# An antibody Fv against the putative HNH nuclease YajD

The starting design was an antibody Fv modelled on YajD from Clostridium perfringens, with its CDRs gathered around a target loop and the neighbouring helices.

Target, possibly one domain of the protein: MIYTICGKCGDKIKVGTKCERCTKEAYRQYKHYRKDKREQQFYANNQWKTLSEIIKRRYLGMCLNCWDKGIIEMCTTTHHIIELKEDWNRRLDKDNLIPLCTRCHQKIHNEYKNNKAIEQARLRDILKKYKETYKL

Starting design: VH: EVQLQQSGAELVKPGASVKLSCTASGFTFTDTPFHWVKQRPEQGLEWIGRIISEDGNTRYDPKFQGKATITADTSSNSAYLQVSSLTSEDTAVYYCARIERRRLGFGYWGQGTSVTVSS VL: DIQMTQTTSSLSASLGDRVTISCRASQDIYKILNWYQQKPDGTVKLLIYYADRLSSGVPSRFSGSGSGTDYSLTISNLEQEDVATYFCQQVLSFPTTFGGGTKLEIK

Backbone model:
Amino acid sequence: MIYTICGKCGDKIKVGTKCERCTKEAYRQYKHYRKDKREQQFYANNQWKTLSEIIKRRYLGMCLNCWDKGIIEMCTTTHHIIELKEDWNRRLDKDNLIPLCTRCHQKIHNEYKNNKAIEQARLRDILKKYKETYKL
Amino acid sequence: EVQLQQSGAELVKPGASVKLSCTASGFTFTDTPFHWVKQRPEQGLEWIGRIISEDGNTRYDPKFQGKATITADTSSNSAYLQVSSLTSEDTAVYYCARIERRRLGFGYWGQGTSVTVSS
Amino acid sequence: DIQMTQTTSSLSASLGDRVTISCRASQDIYKILNWYQQKPDGTVKLLIYYADRLSSGVPSRFSGSGSGTDYSLTISNLEQEDVATYFCQQVLSFPTTFGGGTKLEIK
């Protein structure tokens, strides 16, 4: 039985075989690339652009996170509460969409890193309270 | 017993600067901004700008950009308005105010601070 | 910027009257409008938010109405304590703007 060293990771492997670690890593990177490409195509699609503008108009162009805090601010983006990578089937669900300004969008993405479920629940509550306040 | 207490009246000369204060008590939300509103004699109300005390983020009406500077001190629960290069058009009552959450109404007002610019 | 216009700057009425104060926006503000009372001593109070919702502690003789660009504040059964200047305000977009005010006096 003859062995060599994988030229990429240094693992000991049998001559004439593929490195198991590097094969797993290549497959992981391929899956990540496909999800990123699908997401990019979704955001470029006219169906999404139309829905995003409908959502922004429905909420009067407001950043709803700012509204919740008593801050007058216009939205710049429509945020998916459940992210595309979490549940692709909710990508066009109006109840999963909340308009945000750039500052709030960035802060909320940072909160998702450590407290995603709590932050998602908070955003759903904001949508509920806004609809109740303005009878939507 | 929510209150906004403002500093006292100011008599100042043209070309000088003035710094006004507004101290909040009885509020439970630190991320609700302080707003400043100007009212010249026998005139309407003009929104100057606001500060979010938590991160110091400010926004101004473009008319006041460079004329007004809003700052905050979270340890004293206070906000400040500095008005620079004073002219007679800066003679006014200056109010601080805060918005009620989820209503976008200025539900809380200070008593106002009179600034008189006189040579 | 959204311009807010109160064409009536001064209004005189008798105790017990019903008065209406008008406010017009330069564009649709979707009822995102407040009304304020400023007493002669300078004290400012929020009366109405979202065009027709009473703020806490405001007497029911105050009411708001309107949509689009045209809004009104109505005071039923006018009382002496209602001597004040009344301002509308849009809070839809930055910068928030106020109407010029309507001064109400009792004759």

Numbering is sequential along each chain. Antibody residues carry VH or VL, and all others belong to the target. All structures and binding effects here came from computation, not experiment.

The Fv packed against the loop's Gly70, Ile71 and Ile72, while VL covered Leu60, Met62 and Tyr134. VH formed salt bridges with Asp68, Lys69, Glu73, Arg103, Lys107 and Asp125. Each design was compared with the reference, the best design up to that point.

## The VH loops and the rim

VH Thr32Gln with VH Ile52Gly made binding far less likely, by the model. Thr32 had only grazed Lys69, while Ile52 had packed on Ile71. Glycine has no side chain to cover that hydrophobic residue, but the mutant had no reliable pose in which to check this explanation.

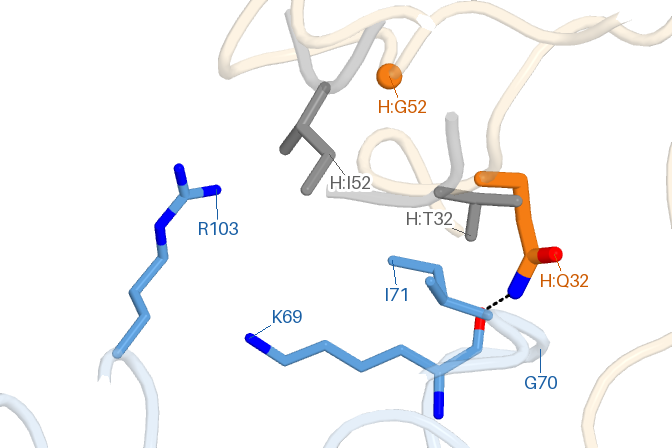
VH Thr32Gln and Ile52Gly near target Lys69, Ile71 and Arg103, with old side chains gray, new ones orange and target residues blue. Dashes in these pictures mark polar contacts in a single prediction; the text goes by what most predictions agree on, which may be fewer bonds.

VH Asp55Glu and VL Arg53Tyr reduced predicted binding. Glu55 kept the salt bridges to Arg103 and Lys107, and Tyr53 kept the hydrogen bond to Thr133's backbone while removing a positive charge near Lys135. Packing on Lys69, Gly70 and Met62 was lost elsewhere, suggesting a shifted fit.

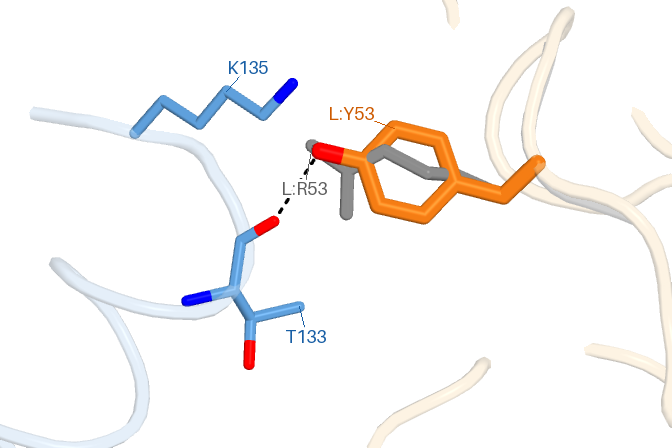
VL Arg53Tyr beside target Thr133 and Lys135.

With VH Arg50Pro and VH Arg101Tyr, computed binding fell sharply. The arginines had formed salt bridges with Glu73 and Asp68, respectively, which neither replacement could make. No dependable pose emerged.

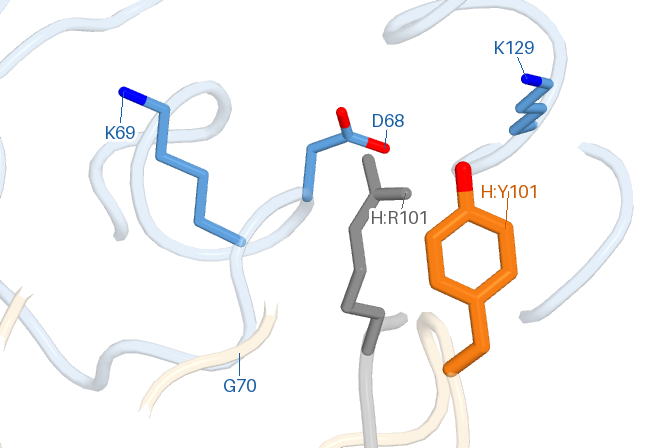
VH Arg101Tyr near target Asp68 and Lys69.

VH Thr32Pro plus VH Leu104Ile gave much weaker predicted binding and an uncertain pose. Leu104 had rested on Met62, Trp67 and Gly70. Isoleucine branches closer to the backbone and may have fitted poorly, although proline could also have distorted CDR-H1.

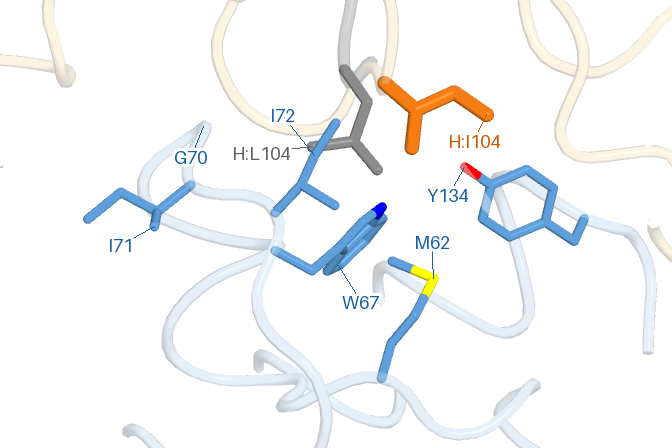
VH Leu104Ile among target Met62, Trp67 and Gly70.

## Around the target's Lys69 and Ile72

VH Arg103Ser and VL Phe94Tyr improved predicted binding, and this design became the reference. Neither residue at VH 103 held a steady contact. Phe94 had only brushed Ile72, whereas Tyr94 packed on it and hydrogen-bonded to its backbone, plausibly outweighing VL Thr96's lost packing there.

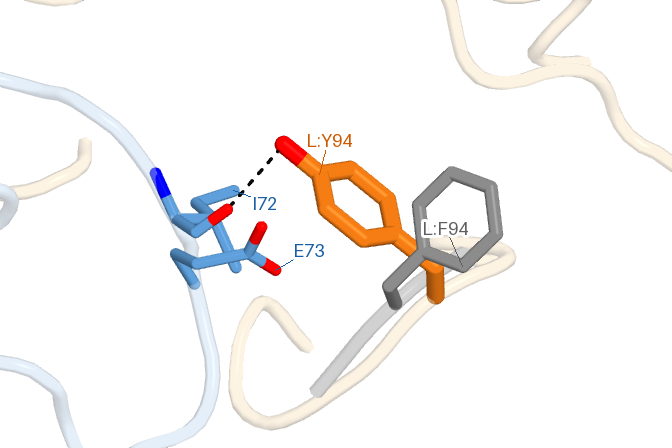
VL Phe94Tyr beside target Ile72 and Glu73.

Computed binding went down with VH Arg101Leu and VL Tyr94Gln. Leu101 packed on Lys69, as arginine did in this reference, but offered no charge to complement nearby Asp68. Gln94 kept the hydrogen bond to Ile72 and lost the packing, hinting that hydrophobic cover mattered there.

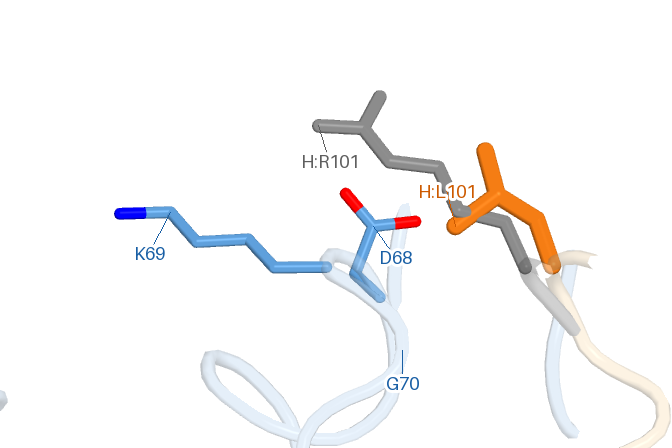
VH Arg101Leu near target Asp68 and Lys69.

VH Arg101Glu with VL Tyr50Asn also weakened predicted binding. Glu101 gave up packing on Lys69 and just reached Asp68, an unsuitable neighbour for another acid. Asn50 still packed on Tyr134, though without an aromatic ring.

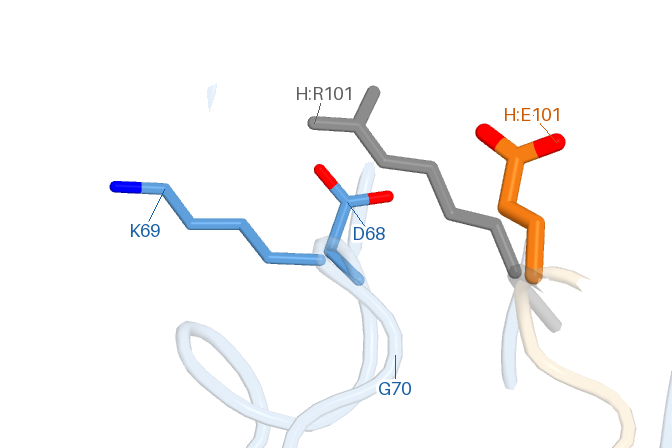
VH Arg101Glu near target Asp68 and Lys69.

VH Thr32Leu and VH Arg50Asp left the Fv far less likely to bind, by the model, with no trustworthy pose. In the reference, Thr32 lightly touched Lys69, and Arg50 lightly touched Ile72 and Glu73. Leucine may have crowded CDR-H1, or aspartate may have repelled Glu73.

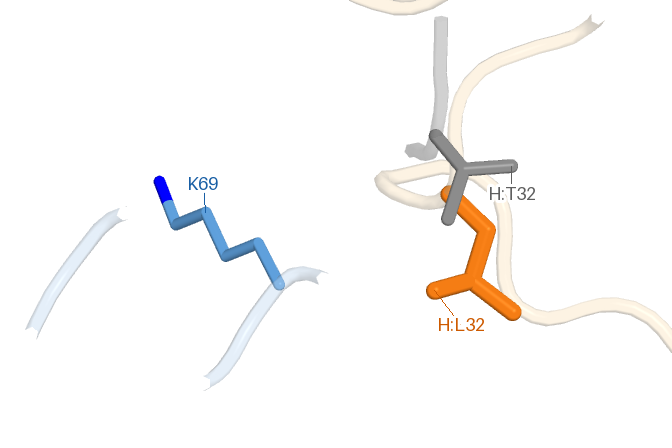
VH Thr32Leu beside target Lys69.

## The Leu60 patch and CDR-H3

VH Asn57Tyr, VH Ile99Thr and VL Ile32Phe strengthened predicted binding and were carried forward together. Tyr57 packed on the target's Arg103, where asparagine had made no lasting contact. Thr99 traded packing on Ile72 for a hydrogen bond to Gly70's backbone. Phe32 covered Leu60, Met62 and Tyr134 as before, with a larger hydrophobic face.

Nearby, VH Leu104 exchanged Met62 for Ile72, VL Leu92 reached Leu60, and VH Arg102 gained a backbone hydrogen bond with Asp68. No single mutation could be credited.

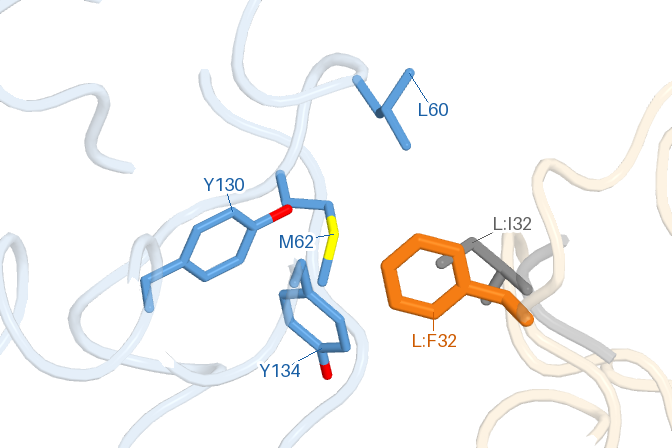
VL Ile32Phe against target Leu60, Met62 and Tyr134.

Predicted binding was essentially unchanged by VH Ser103Val and VL Arg53Ile, so the reference stayed. Valine, like serine, skimmed Trp67 and Gly70. Ile53 lost the hydrogen bond to Thr133 and VL Leu92 left Leu60, perhaps offset by new CDR-H3 contacts with Trp67 and Asp68.

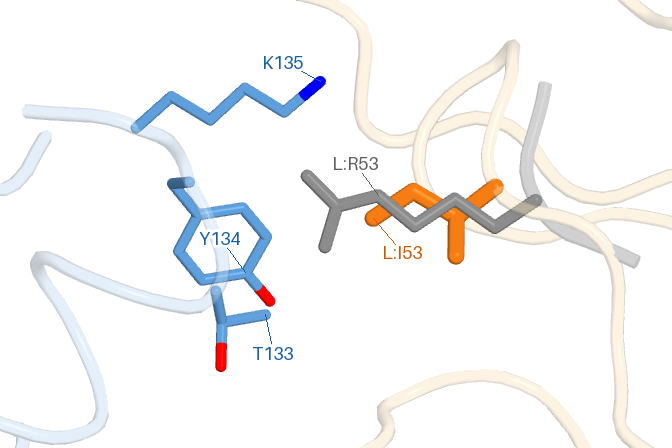
VL Arg53Ile near target Thr133 and Lys135.

VH Asp31Tyr, VH Asp55Met and VH Leu104Val greatly reduced predicted binding and left the pose unresolved. Asp31 had packed on Lys69, Asp55 had paired with Arg103 and Lys107, and Leu104 had covered Trp67, Gly70 and Ile72. Removing two acids beside basic residues and shortening the leucine could each have contributed.

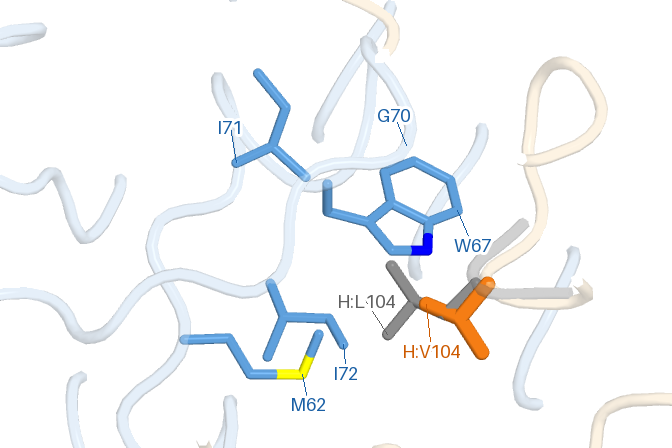
VH Leu104Val laid onto the reference pose, near target Trp67, Gly70 and Ile72.

Computed binding dropped steeply with VH Arg102Glu and VH Leu104Ile. Glu102 gained a salt bridge with Lys129 but lost arginine's bridges to Asp68 and Asp125, and put a negative charge beside Asp68. Ile104 left Trp67 and picked up Ile71. Both the charge reversal and the altered shape were plausible causes.

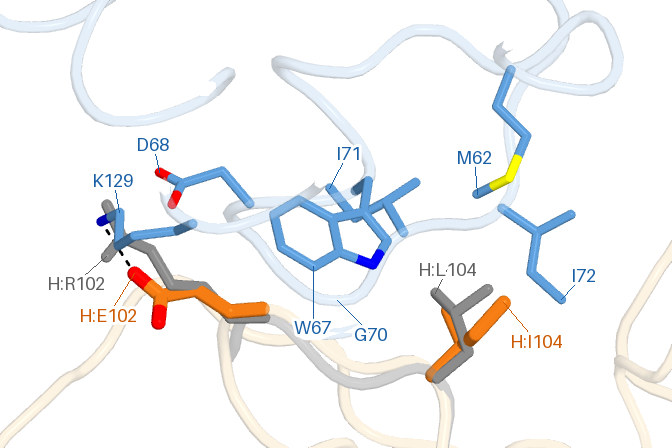
VH Arg102Glu and Leu104Ile near target Trp67, Asp68, Ile71 and Lys129.

VH Arg102Phe with VL Arg53His made binding less likely, by the model. His53 preserved the hydrogen bond to Thr133. Phe102 still packed on Trp67, Asp68 and Lys129 but lost both salt bridges and the backbone bond to Asp68, suggesting that bulk alone was insufficient.

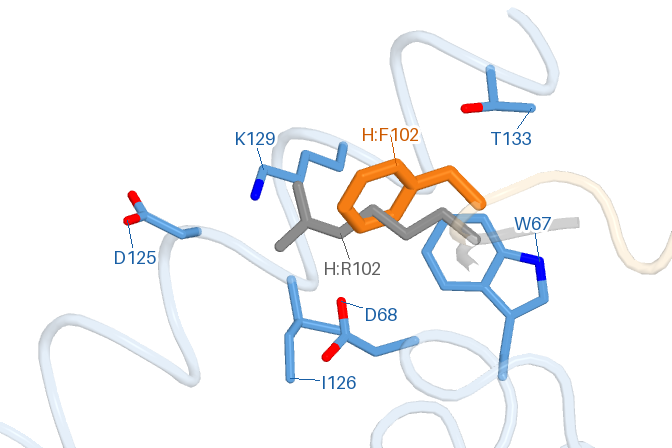
VH Arg102Phe among target Trp67, Asp68, Asp125 and Lys129.

## Both sides of the Gly70 to Met74 loop

Computed binding went up with VH Gly105Ala and VL Ser93Thr, giving a new reference. VH 105 had no steady contact before or after, and Thr93 added only a light touch on Met74 to serine's on Ile72. VH Arg102 gained a backbone hydrogen bond with Trp67 and moved clear of Lys129's charge. Alanine may have steadied CDR-H3, but direct contacts explained little.

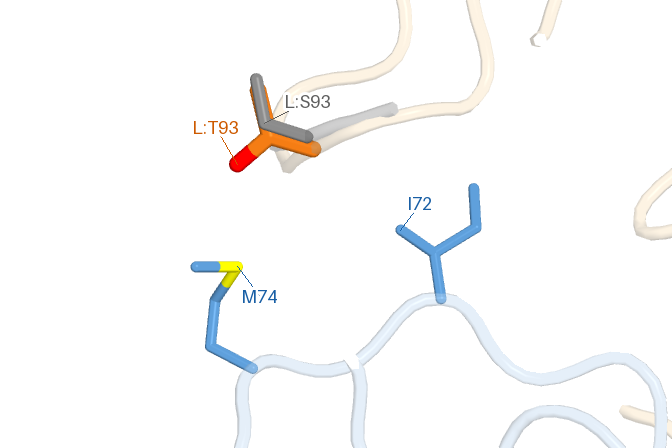
VL Ser93Thr beside target Ile72 and Met74.

VH Pro33Phe and VL Tyr50His gave weaker predicted binding. Phe33 extended proline's packing on Ile71 to Lys69 and Gly70, and His50 stayed on Tyr134. VH Arg102 again approached Lys129, but the contacts offered no clear explanation.

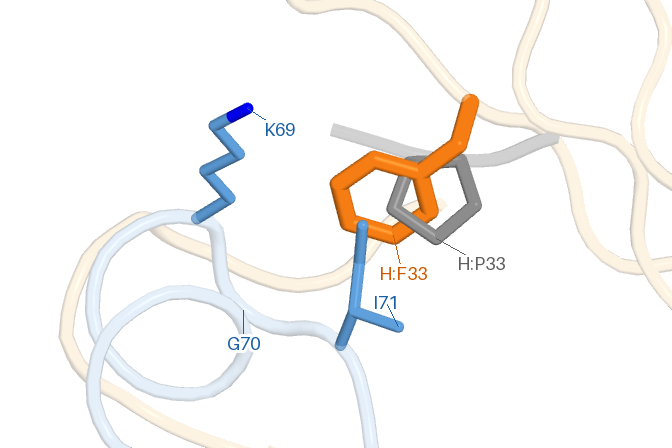
VH Pro33Phe against target Lys69, Gly70 and Ile71.

VH Ile52Leu with VL Tyr94Leu improved predicted binding, and both were kept. Leu52 still packed on Ile71, while Leu94 packed on Ile72 without tyrosine's hydrogen bond. VH Arg50 now bonded to Ile72's backbone, and VH Leu104 regained Met62. The leucines may have let the loop settle more snugly.

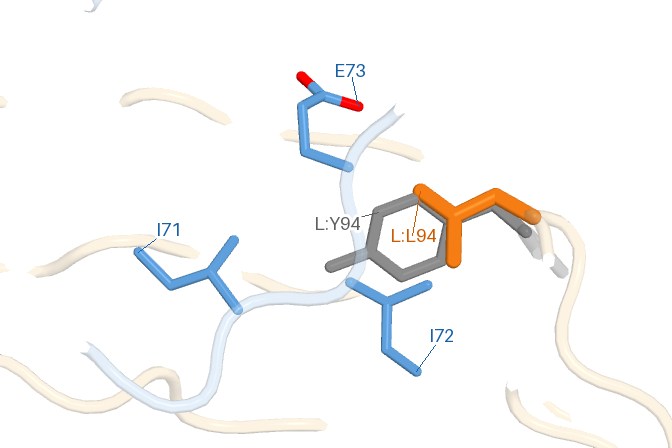
VL Tyr94Leu near target Ile71, Ile72 and Glu73.

VH Pro33Gly, VL Leu92Phe and VL Leu94Tyr left predicted binding about level and were not adopted. Gly33 traded packing on Gly70 and Ile71 for a backbone hydrogen bond with Lys69, which also gained a salt bridge from VH Asp31. Phe92 stayed on Leu60, but Tyr94 only grazed Ile72. Hydrogen bonds to Trp67, Gly70 and Ile72 disappeared, apparently balancing the gains.

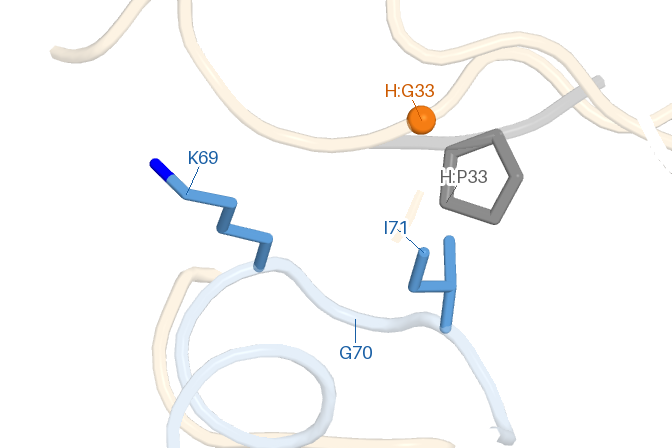
VH Pro33Gly beside target Lys69, Gly70 and Ile71.

## What the target wants

The best design carried VH Ile52Leu, Asn57Tyr, Ile99Thr, Arg103Ser and Gly105Ala, with VL Ile32Phe, Ser93Thr and Phe94Leu. Its predicted binding was far stronger than the starting design's, and its interface was modelled with confidence.

Best design: VH: EVQLQQSGAELVKPGASVKLSCTASGFTFTDTPFHWVKQRPEQGLEWIGRILSEDGYTRYDPKFQGKATITADTSSNSAYLQVSSLTSEDTAVYYCARTERRSLAFGYWGQGTSVTVSS VL: DIQMTQTTSSLSASLGDRVTISCRASQDIYKFLNWYQQKPDGTVKLLIYYADRLSSGVPSRFSGSGSGTDYSLTISNLEQEDVATYFCQQVLTLPTTFGGGTKLEIK

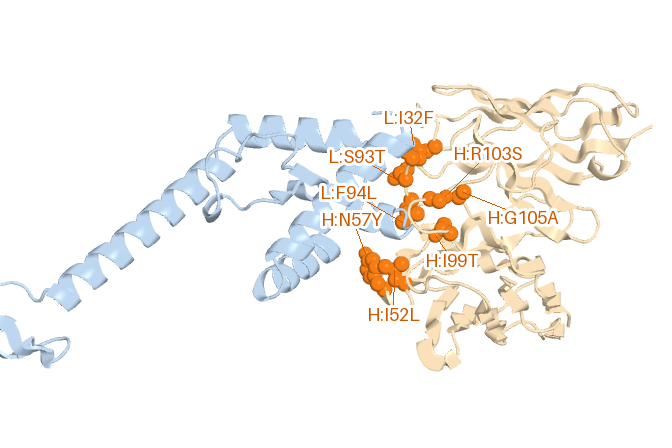
The final complex, with the target pale blue, the Fv pale orange and side chains that differ from the start as orange spheres.

Because mutations always came in groups, preferences at single positions remained inferences. The predictions favored hydrophobic cover for the target loop: leucine at VH 52 on Ile71, at VL 94 on Ile72, and at VH 104 across Met62, Trp67, Gly70 and Ile72. Threonine at VH 99 supplied a hydrogen bond to Gly70's backbone. Aromatics suited the flanks, with VL 32 over Leu60, Met62 and Tyr134, VL 50 on Tyr134, and VH 57 on the target's Arg103.

Around this core, the predictions favored matched charges: arginines at VH 101 and 102 for Asp68, the latter also reaching Asp125, arginines at VH 50 and 59 for Glu73, and aspartate at VH 55 for Arg103 and Lys107. They argued against removing or reversing the charges at VH 50, 55, 101 and 102, replacing VH Thr32, putting glycine at VH 52, or using a beta-branched side chain at VH 104.